The surface covered by this nanobody was mostly loop, with a stretch of helix at one edge, and it mixed aromatic and aliphatic side chains with threonines and acidic residues. It belonged to a bacterial DUF6434 domain-containing protein. None of these binders was made or assayed; all structures and binding effects were predictions.

Target sequence: MEKFDWHKNPIDDYTIITDSYKTTQNVRRYFKSKFGESFKFDRTFMDWMKNATGLTMADAAQEWIRRQASK

Starting nanobody: QVQLVETGGGLVQAGGSLRLSCVASGGISSIRSVGWFRQAPGKERDFVAGIRWSGGNAYYQDSVKGRFTISRDNAKNTVYLQMNSLKPEDTAVYYCKAAARGSGRKSDYGTVWGRGTLVTVSS

Folding the sequences together gives this model.
Amino acid sequence: MEKFDWHKNPIDDYTIITDSYKTTQNVRRYFKSKFGESFKFDRTFMDWMKNATGLTMADAAQEWIRRQASK
Amino acid sequence: QVQLVETGGGLVQAGGSLRLSCVASGGISSIRSVGWFRQAPGKERDFVAGIRWSGGNAYYQDSVKGRFTISRDNAKNTVYLQMNSLKPEDTAVYYCKAAARGSGRKSDYGTVWGRGTLVTVSS
Repeated sequence: MEKFDWHKNPIDDYTIITDSYKTTQNVRRYFKSKFGESFKFDRTFMDWMKNATGLTMADAAQEWIRRQASK
Repeated sequence: QVQLVETGGGLVQAGGSLRLSCVASGGISSIRSVGWFRQAPGKERDFVAGIRWSGGNAYYQDSVKGRFTISRDNAKNTVYLQMNSLKPEDTAVYYCKAAARGSGRKSDYGTVWGRGTLVTVSS
């Protein structure tokens, strides 16, 4: 019905990543709340997010952790 | 822990309808969102529709908007996917996925997938 507004709507662990997903400041605030103010997207994680439609933001946070552990 | 079982798949002619059910059991009070995904042979698994438990906000992939409806029945602990105006390209195994709040002293996030149910749409 209504599209999720990635700029304005509240983002929490259970927010579903939609096909209208954009890496906004609202999205960055979610990840900073999880991982601290030093959190930064890299290109590969940004690309992964664009292909993560249907997963939740907590799924994305876990994927980011997995990527950090593999470095 | 939460368990999910999909039912309602089958063979249907193009233009027809099916209703899929995702029946949840176990830690049902922890469920916060549910999504339907599908995987056609030789393709990656794609999002179909999702619903927030709180507020009931529903989201759809563009290709299914107006044809598919996601809903829930809390009394039966079931999430439905009503699929109308079915097309051969809707042929896939359909999976439900629940996102759940972690228990008690843990703040862990939980994800559960169902086993899938096959939908075949013939032309």

Numbering ran sequentially along each chain, without an antibody scheme. In the starting model, binder Arg32 (CDR1) and Arg52 (CDR2) lay against target Tyr14, while binder Ser33, Phe47 and Tyr59 met target Ile16. From CDR3, Lys97, Tyr109 and Thr111 converged on target Asp59. Each mutant was compared with the current lead, initially this starting nanobody, and substitutions were carried forward only when the lead changed.

## Mutant 1: R32Y, Y109D

R32Y with Y109D ranked far worse. Binder Arg32 and Tyr109 had both touched target Tyr14, and Tyr109 had hydrogen-bonded to target Thr56 and Asp59. No reliable pose emerged, perhaps because aspartate removed the ring and brought negative charge near Asp59.

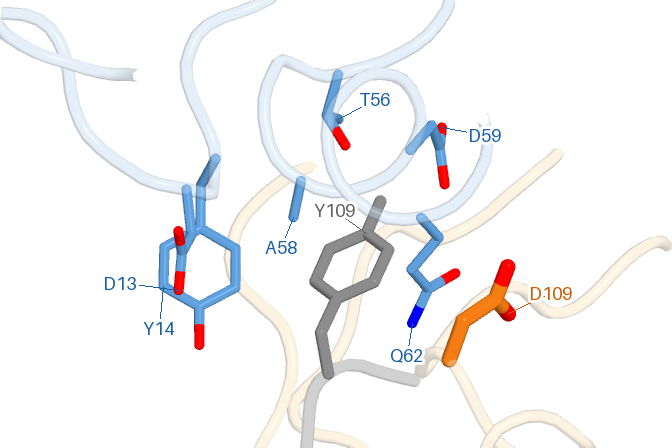
Y109D overlaid on the earlier pose, with the old side chain gray, the new one orange, and target residues including Tyr14, Thr56 and Asp59 blue. Dashes in these pictures mark polar contacts in a single prediction; the text goes by what most predictions agree on, which may be fewer bonds.

## Mutant 2: R52G, R101S, Y109G

With R52G, R101S and Y109G, predicted binding was greatly reduced. The binder could not be placed confidently. Glycines could supply neither Arg52's salt bridge to target Asp12 nor Tyr109's packing, losses that probably outweighed Arg101's faint contact with target Tyr14.

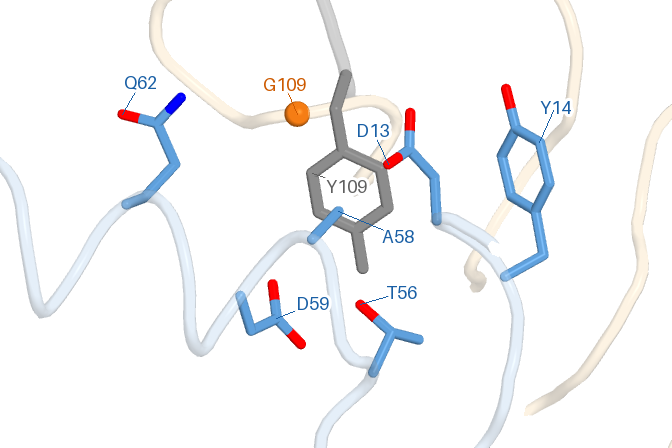
Y109G beside target Tyr14, Asp59 and Gln62.

## Mutant 3: R32K, Y109R

Combining R32K and Y109R sharply decreased predicted affinity. Lysine kept the charge beside target Tyr14, and arginine might in principle have paired with target Asp59, yet the pose was uncertain. Complementary charge alone was apparently insufficient.

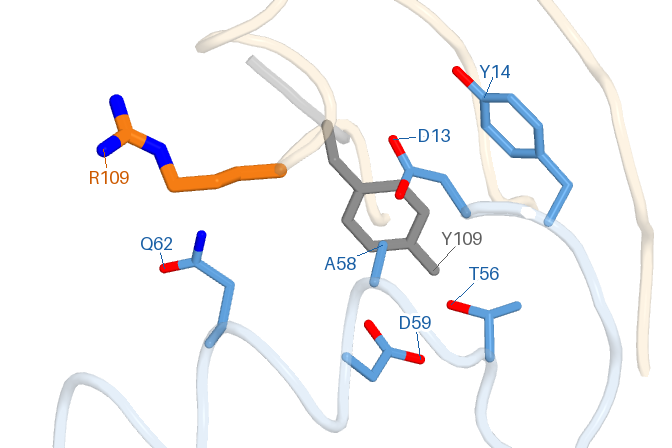
Y109R beside target Tyr14, Thr56 and Asp59.

## Mutant 4: A100I, Y109I

The A100I and Y109I mutant ranked much worse and had no dependable pose. Binder Ala100 had only grazed target Tyr14. Isoleucine may have crowded that spot, while at 109 it lacked tyrosine's flat ring and hydrogen-bonding hydroxyl.

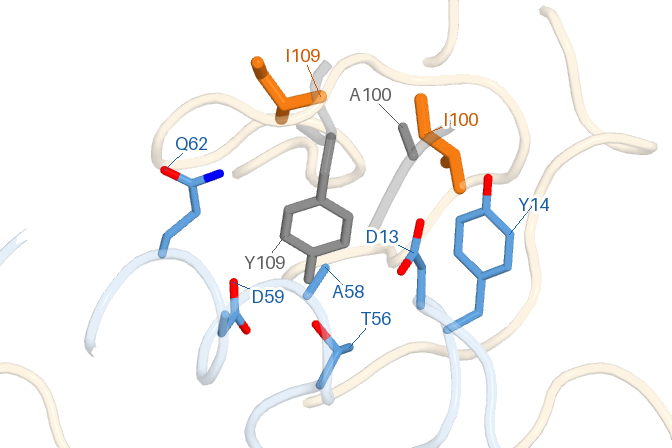
Y109I and A100I with target Tyr14, Ala58 and Asp59.

## Mutant 5: Y59H, Y109H, T111D

Y59H, Y109H and T111D together greatly reduced predicted binding, leaving the pose unresolved. Binder Tyr59 had rested on target Phe4, Ile16 and Thr18, and binder Thr111 had hydrogen-bonded to target Asp59. The smaller histidines probably covered less surface, and the new aspartate may have repelled Asp59.

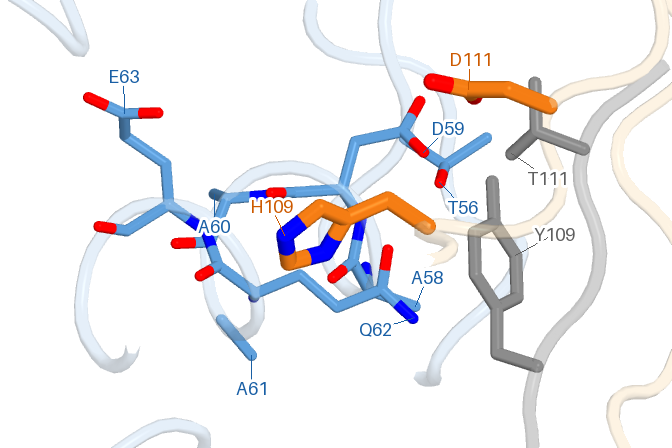
Y109H and T111D on the earlier pose, near target Thr56, Asp59 and Gln62.

## Mutant 6: R32L, A99W, R101K

After R32L, A99W and R101K, predicted affinity decreased steeply. All three original residues had bordered target Tyr14, the latter two only loosely. Tryptophan may have been too bulky at 99, but without a trustworthy pose the cause stayed open.

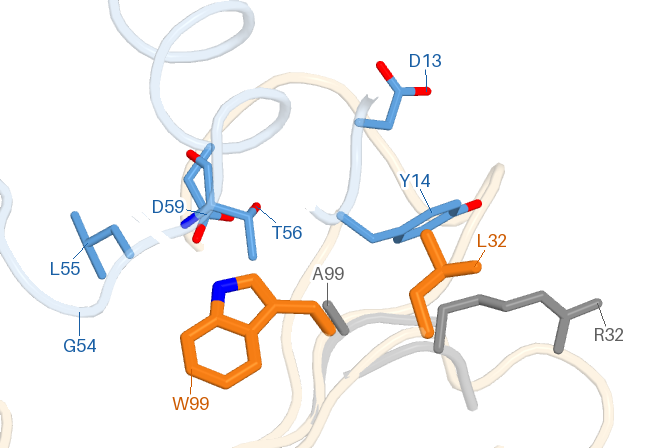
A99W and R32L on the earlier pose, near target Tyr14 and Thr56.

## Mutant 7: R32S, S33N

R32S and S33N ranked far worse than the current lead. Binder Arg32 had leaned on target Tyr14, and Ser33 on target Ile16. The mutant found no convincing placement; serine perhaps fell short of the ring, and polar asparagine may have suited isoleucine poorly.

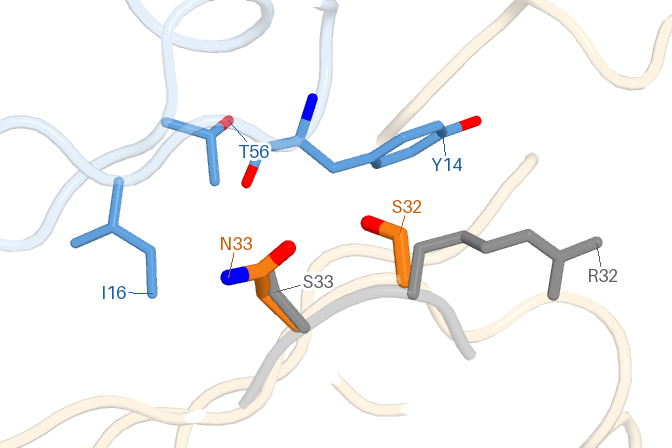
S33N and R32S on the earlier pose, near target Tyr14, Ile16 and Thr56.

## Mutant 8: S33V, A99T

With S33V and A99T, predicted binding was improved. Where binder Ser33 had met only target Ile16, valine also reached Tyr14 and Thr56. Binder Thr99 settled against those same two residues, which alanine had merely brushed, and binder Arg52 gained a hydrogen bond to the Tyr14 backbone. Small branched side chains plausibly filled spare room, though neither substitution was isolated. This mutant became the current lead.

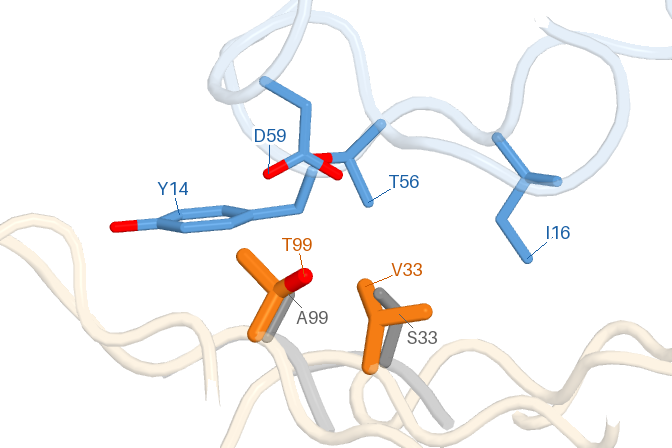
S33V and A99T with target Tyr14, Ile16 and Thr56.

## Mutant 9: R32S, V33A, Y109R

R32S, V33A and Y109R ranked far worse than the new lead, with no reliable pose. In that lead, binder Tyr109 lay against target Gln62, while Arg32 and Val33 shared target Tyr14. Shortening the latter pair probably loosened the fit around that ring.

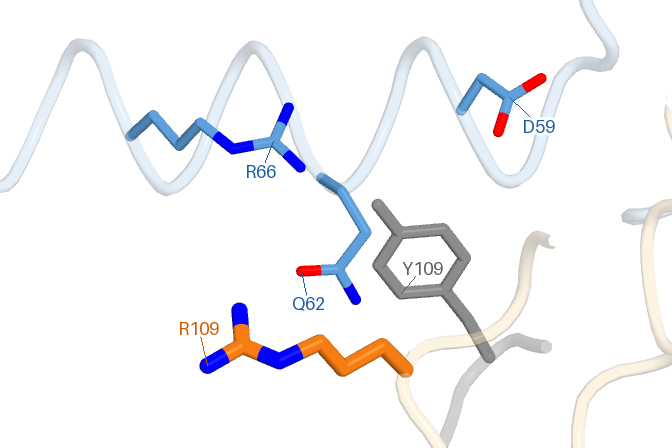
Y109R on the earlier pose, near target Asp59, Gln62 and Arg66.

## Mutant 10: R32L, Y109W

Pairing R32L with Y109W greatly reduced predicted binding. The replaced residues had contacted target Tyr14 and Gln62, respectively. Both newcomers offered nonpolar surface, yet the complex could not be modelled confidently, suggesting that shape or polar groups also mattered.

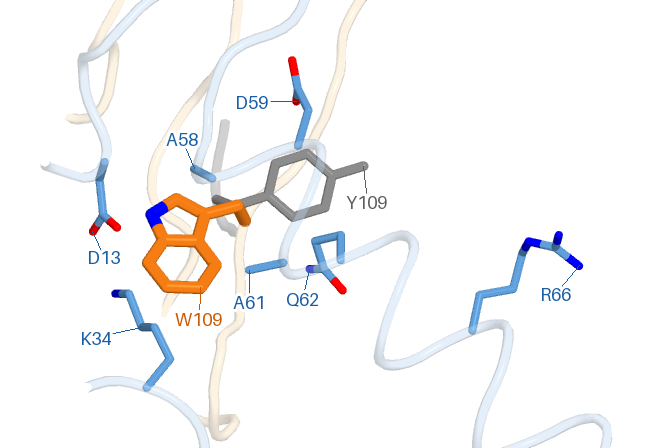
Y109W beside target Ala58, Asp59 and Gln62.

## Mutant 11: R52P, G102N

R52P and G102N brought a large decrease in predicted affinity and an uncertain pose. Proline could reproduce neither Arg52's salt bridge to target Asp12 nor its hydrogen bond to the target backbone. That seemed the likelier cause, as binder Gly102 had scarcely touched target Tyr14.

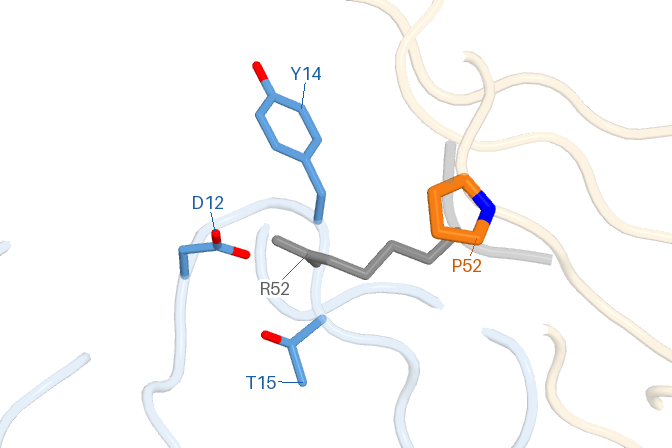
R52P beside target Asp12, Tyr14 and Thr15.

## Mutant 12: R52K, K97L, R101L

The mutant carrying R52K, K97L and R101L ranked much worse and could not be placed reliably. Leucine at 97 removed the charge that had paired with target Asp59. Lysine at 52 stayed positive, but may have been unable to engage both target Asp12 and the Tyr14 backbone as arginine had.

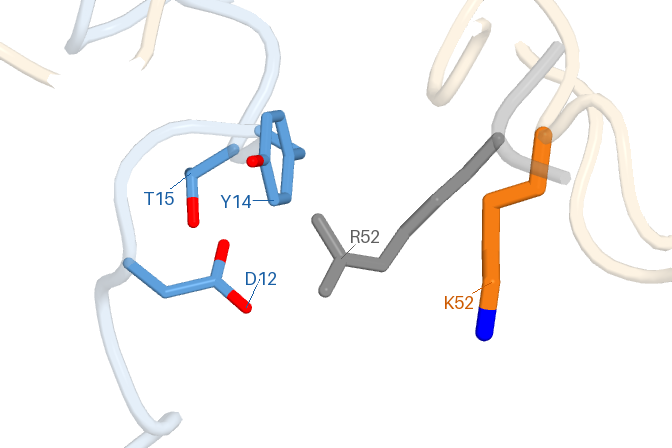
R52K on the earlier pose, near target Asp12, Tyr14 and Thr15.

## Mutant 13: R32Y, R101W

With R32Y and R101W, predicted binding was sharply reduced. Binder Arg32 had lain against target Tyr14, with Arg101 at its fringe. No clear pose remained, possibly because the rings crowded the site or because less positive charge faced this acidic surface.

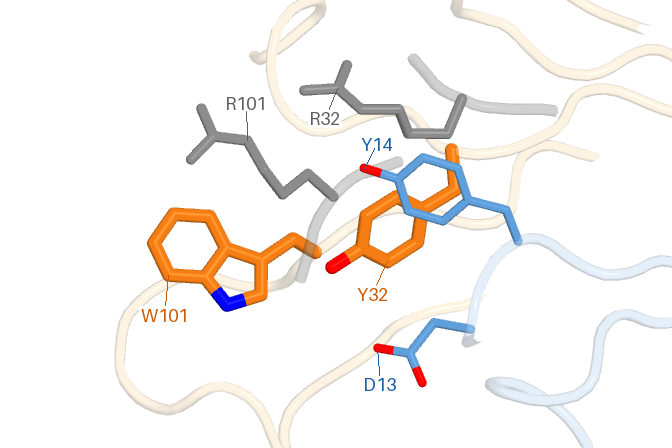
R32Y and R101W with target Asp13 and Tyr14.

## Mutant 14: S54D, R105L

S54D with R105L increased predicted affinity. Neither original residue had held a steady target contact, nor did the new Asp54, but binder Leu105 rested on target Lys34. Leucine could lie along lysine's hydrocarbon stem without arginine's repelling charge, a plausible explanation that was not tested separately. Both substitutions entered the current lead.

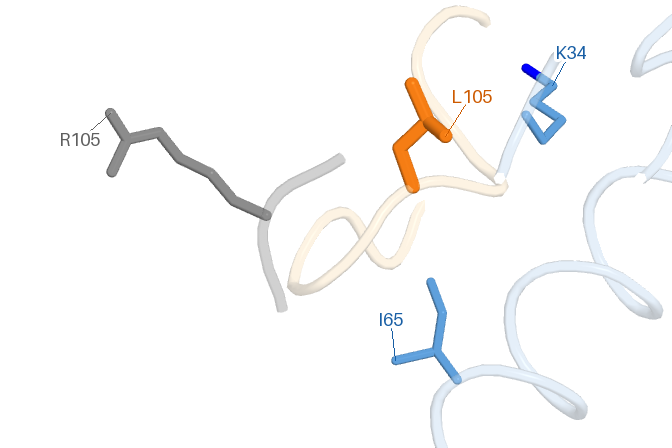
R105L near target Lys34 and Ile65, with the old binder overlaid on the new pose.

## Mutant 15: K97R, G110Y, T111V

K97R, G110Y and T111V together ranked better. Binder Arg97 kept the salt bridge to target Asp59 but lost lysine's contact with target Leu55. Val111 only grazed Asp59, where threonine had made a hydrogen bond, and Tyr110 found no steady partner. Binder Thr99 also lost its packing against target Thr56. These contacts did not explain the gain. All three substitutions were carried forward.

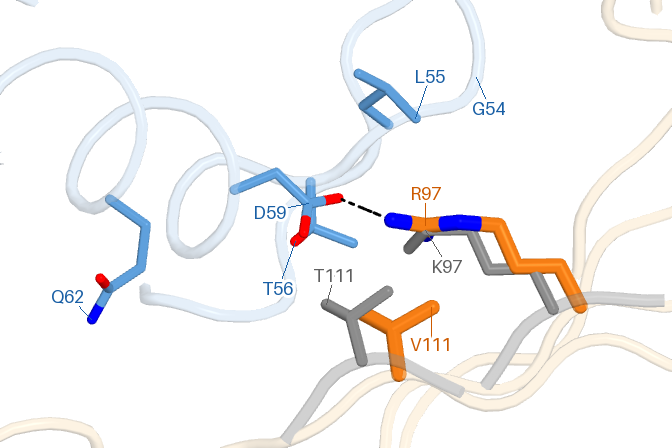
K97R and T111V with target Leu55, Thr56 and Asp59.

## Mutant 16: V33R, I51V, S107L

V33R, I51V and S107L greatly reduced predicted binding, and no credible pose resulted. Binder Val33 had nestled among target Tyr14, Ile16 and Thr56, whereas Ile51 and Ser107 had made little or no contact. A long, charged arginine probably fitted that niche poorly.

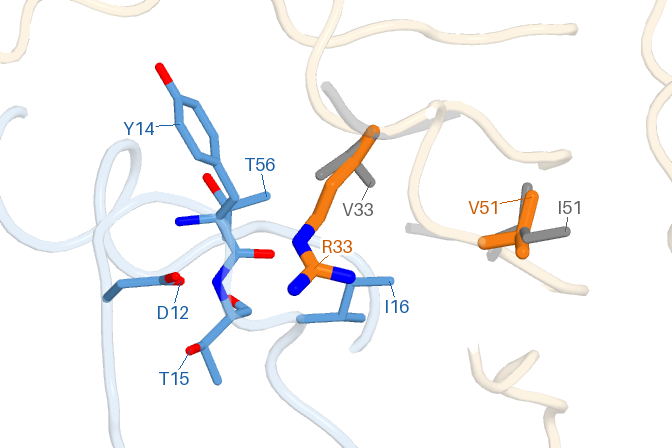
V33R and I51V on the earlier pose, near target Tyr14, Ile16 and Thr56.

## Mutant 17: V33K, Y109I

V33K with Y109I ranked far worse, its pose undetermined. In the current lead, binder Tyr109 touched target Ala58 and Gln62 and hydrogen-bonded to Asp59 and the helix backbone. Isoleucine's side chain could not form those bonds, and lysine may have buried a charge in valine's niche.

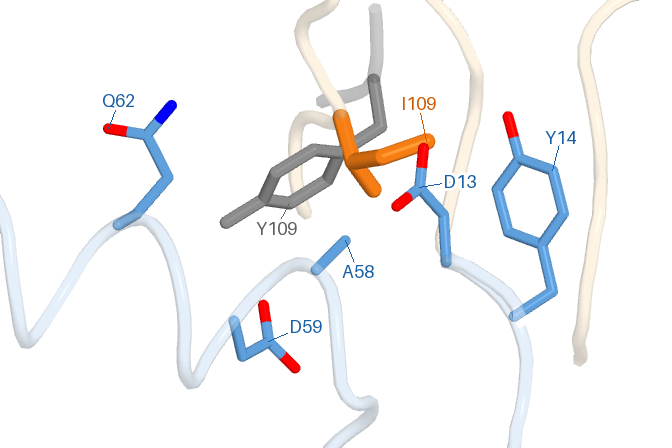
Y109I on the earlier pose, near target Ala58, Asp59 and Gln62.

## The final design and the target's preferences

Mutant 15 was the best overall. Carrying S33V, S54D, K97R, A99T, R105L, G110Y and T111V, it ranked far better than the starting nanobody and had a confidently predicted interface.

Final sequence: QVQLVETGGGLVQAGGSLRLSCVASGGISSIRVVGWFRQAPGKERDFVAGIRWDGGNAYYQDSVKGRFTISRDNAKNTVYLQMNSLKPEDTAVYYCRATARGSGLKSDYYVVWGRGTLVTVSS

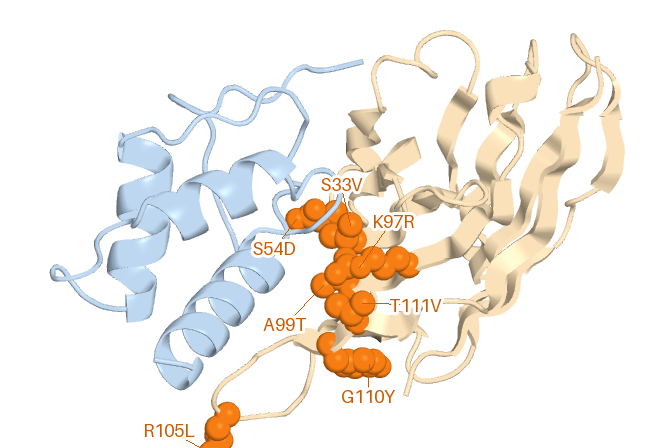
The final complex, with the target pale blue, the binder pale orange and side chains that differ from the start as orange spheres.

The predictions favored a binder that surrounded target Tyr14 and Ile16 and paired with the flanking aspartates. Small branched side chains suited binder positions 33 and 99, alongside Arg32 on target Tyr14 and Tyr59 on target Ile16 and Thr18. Arginine at 52 met target Asp12, and arginine or lysine at 97 met target Asp59. Tyr109 offered the helix both a ring and a hydroxyl, while framework Phe37 and Phe47 covered target Gly54. Binder Asp54 and Asp62 remained close to target Asp12 and Asp19, so some like-charge proximity was tolerated.

The predictions disfavored every mutant that replaced binder Arg32, Arg52 or Tyr109, even conservatively, although those substitutions always came with others. With the same caution, they argued against long charged side chains at 33, great bulk at 99, an acid at 111 and loss of the positive charge at 97.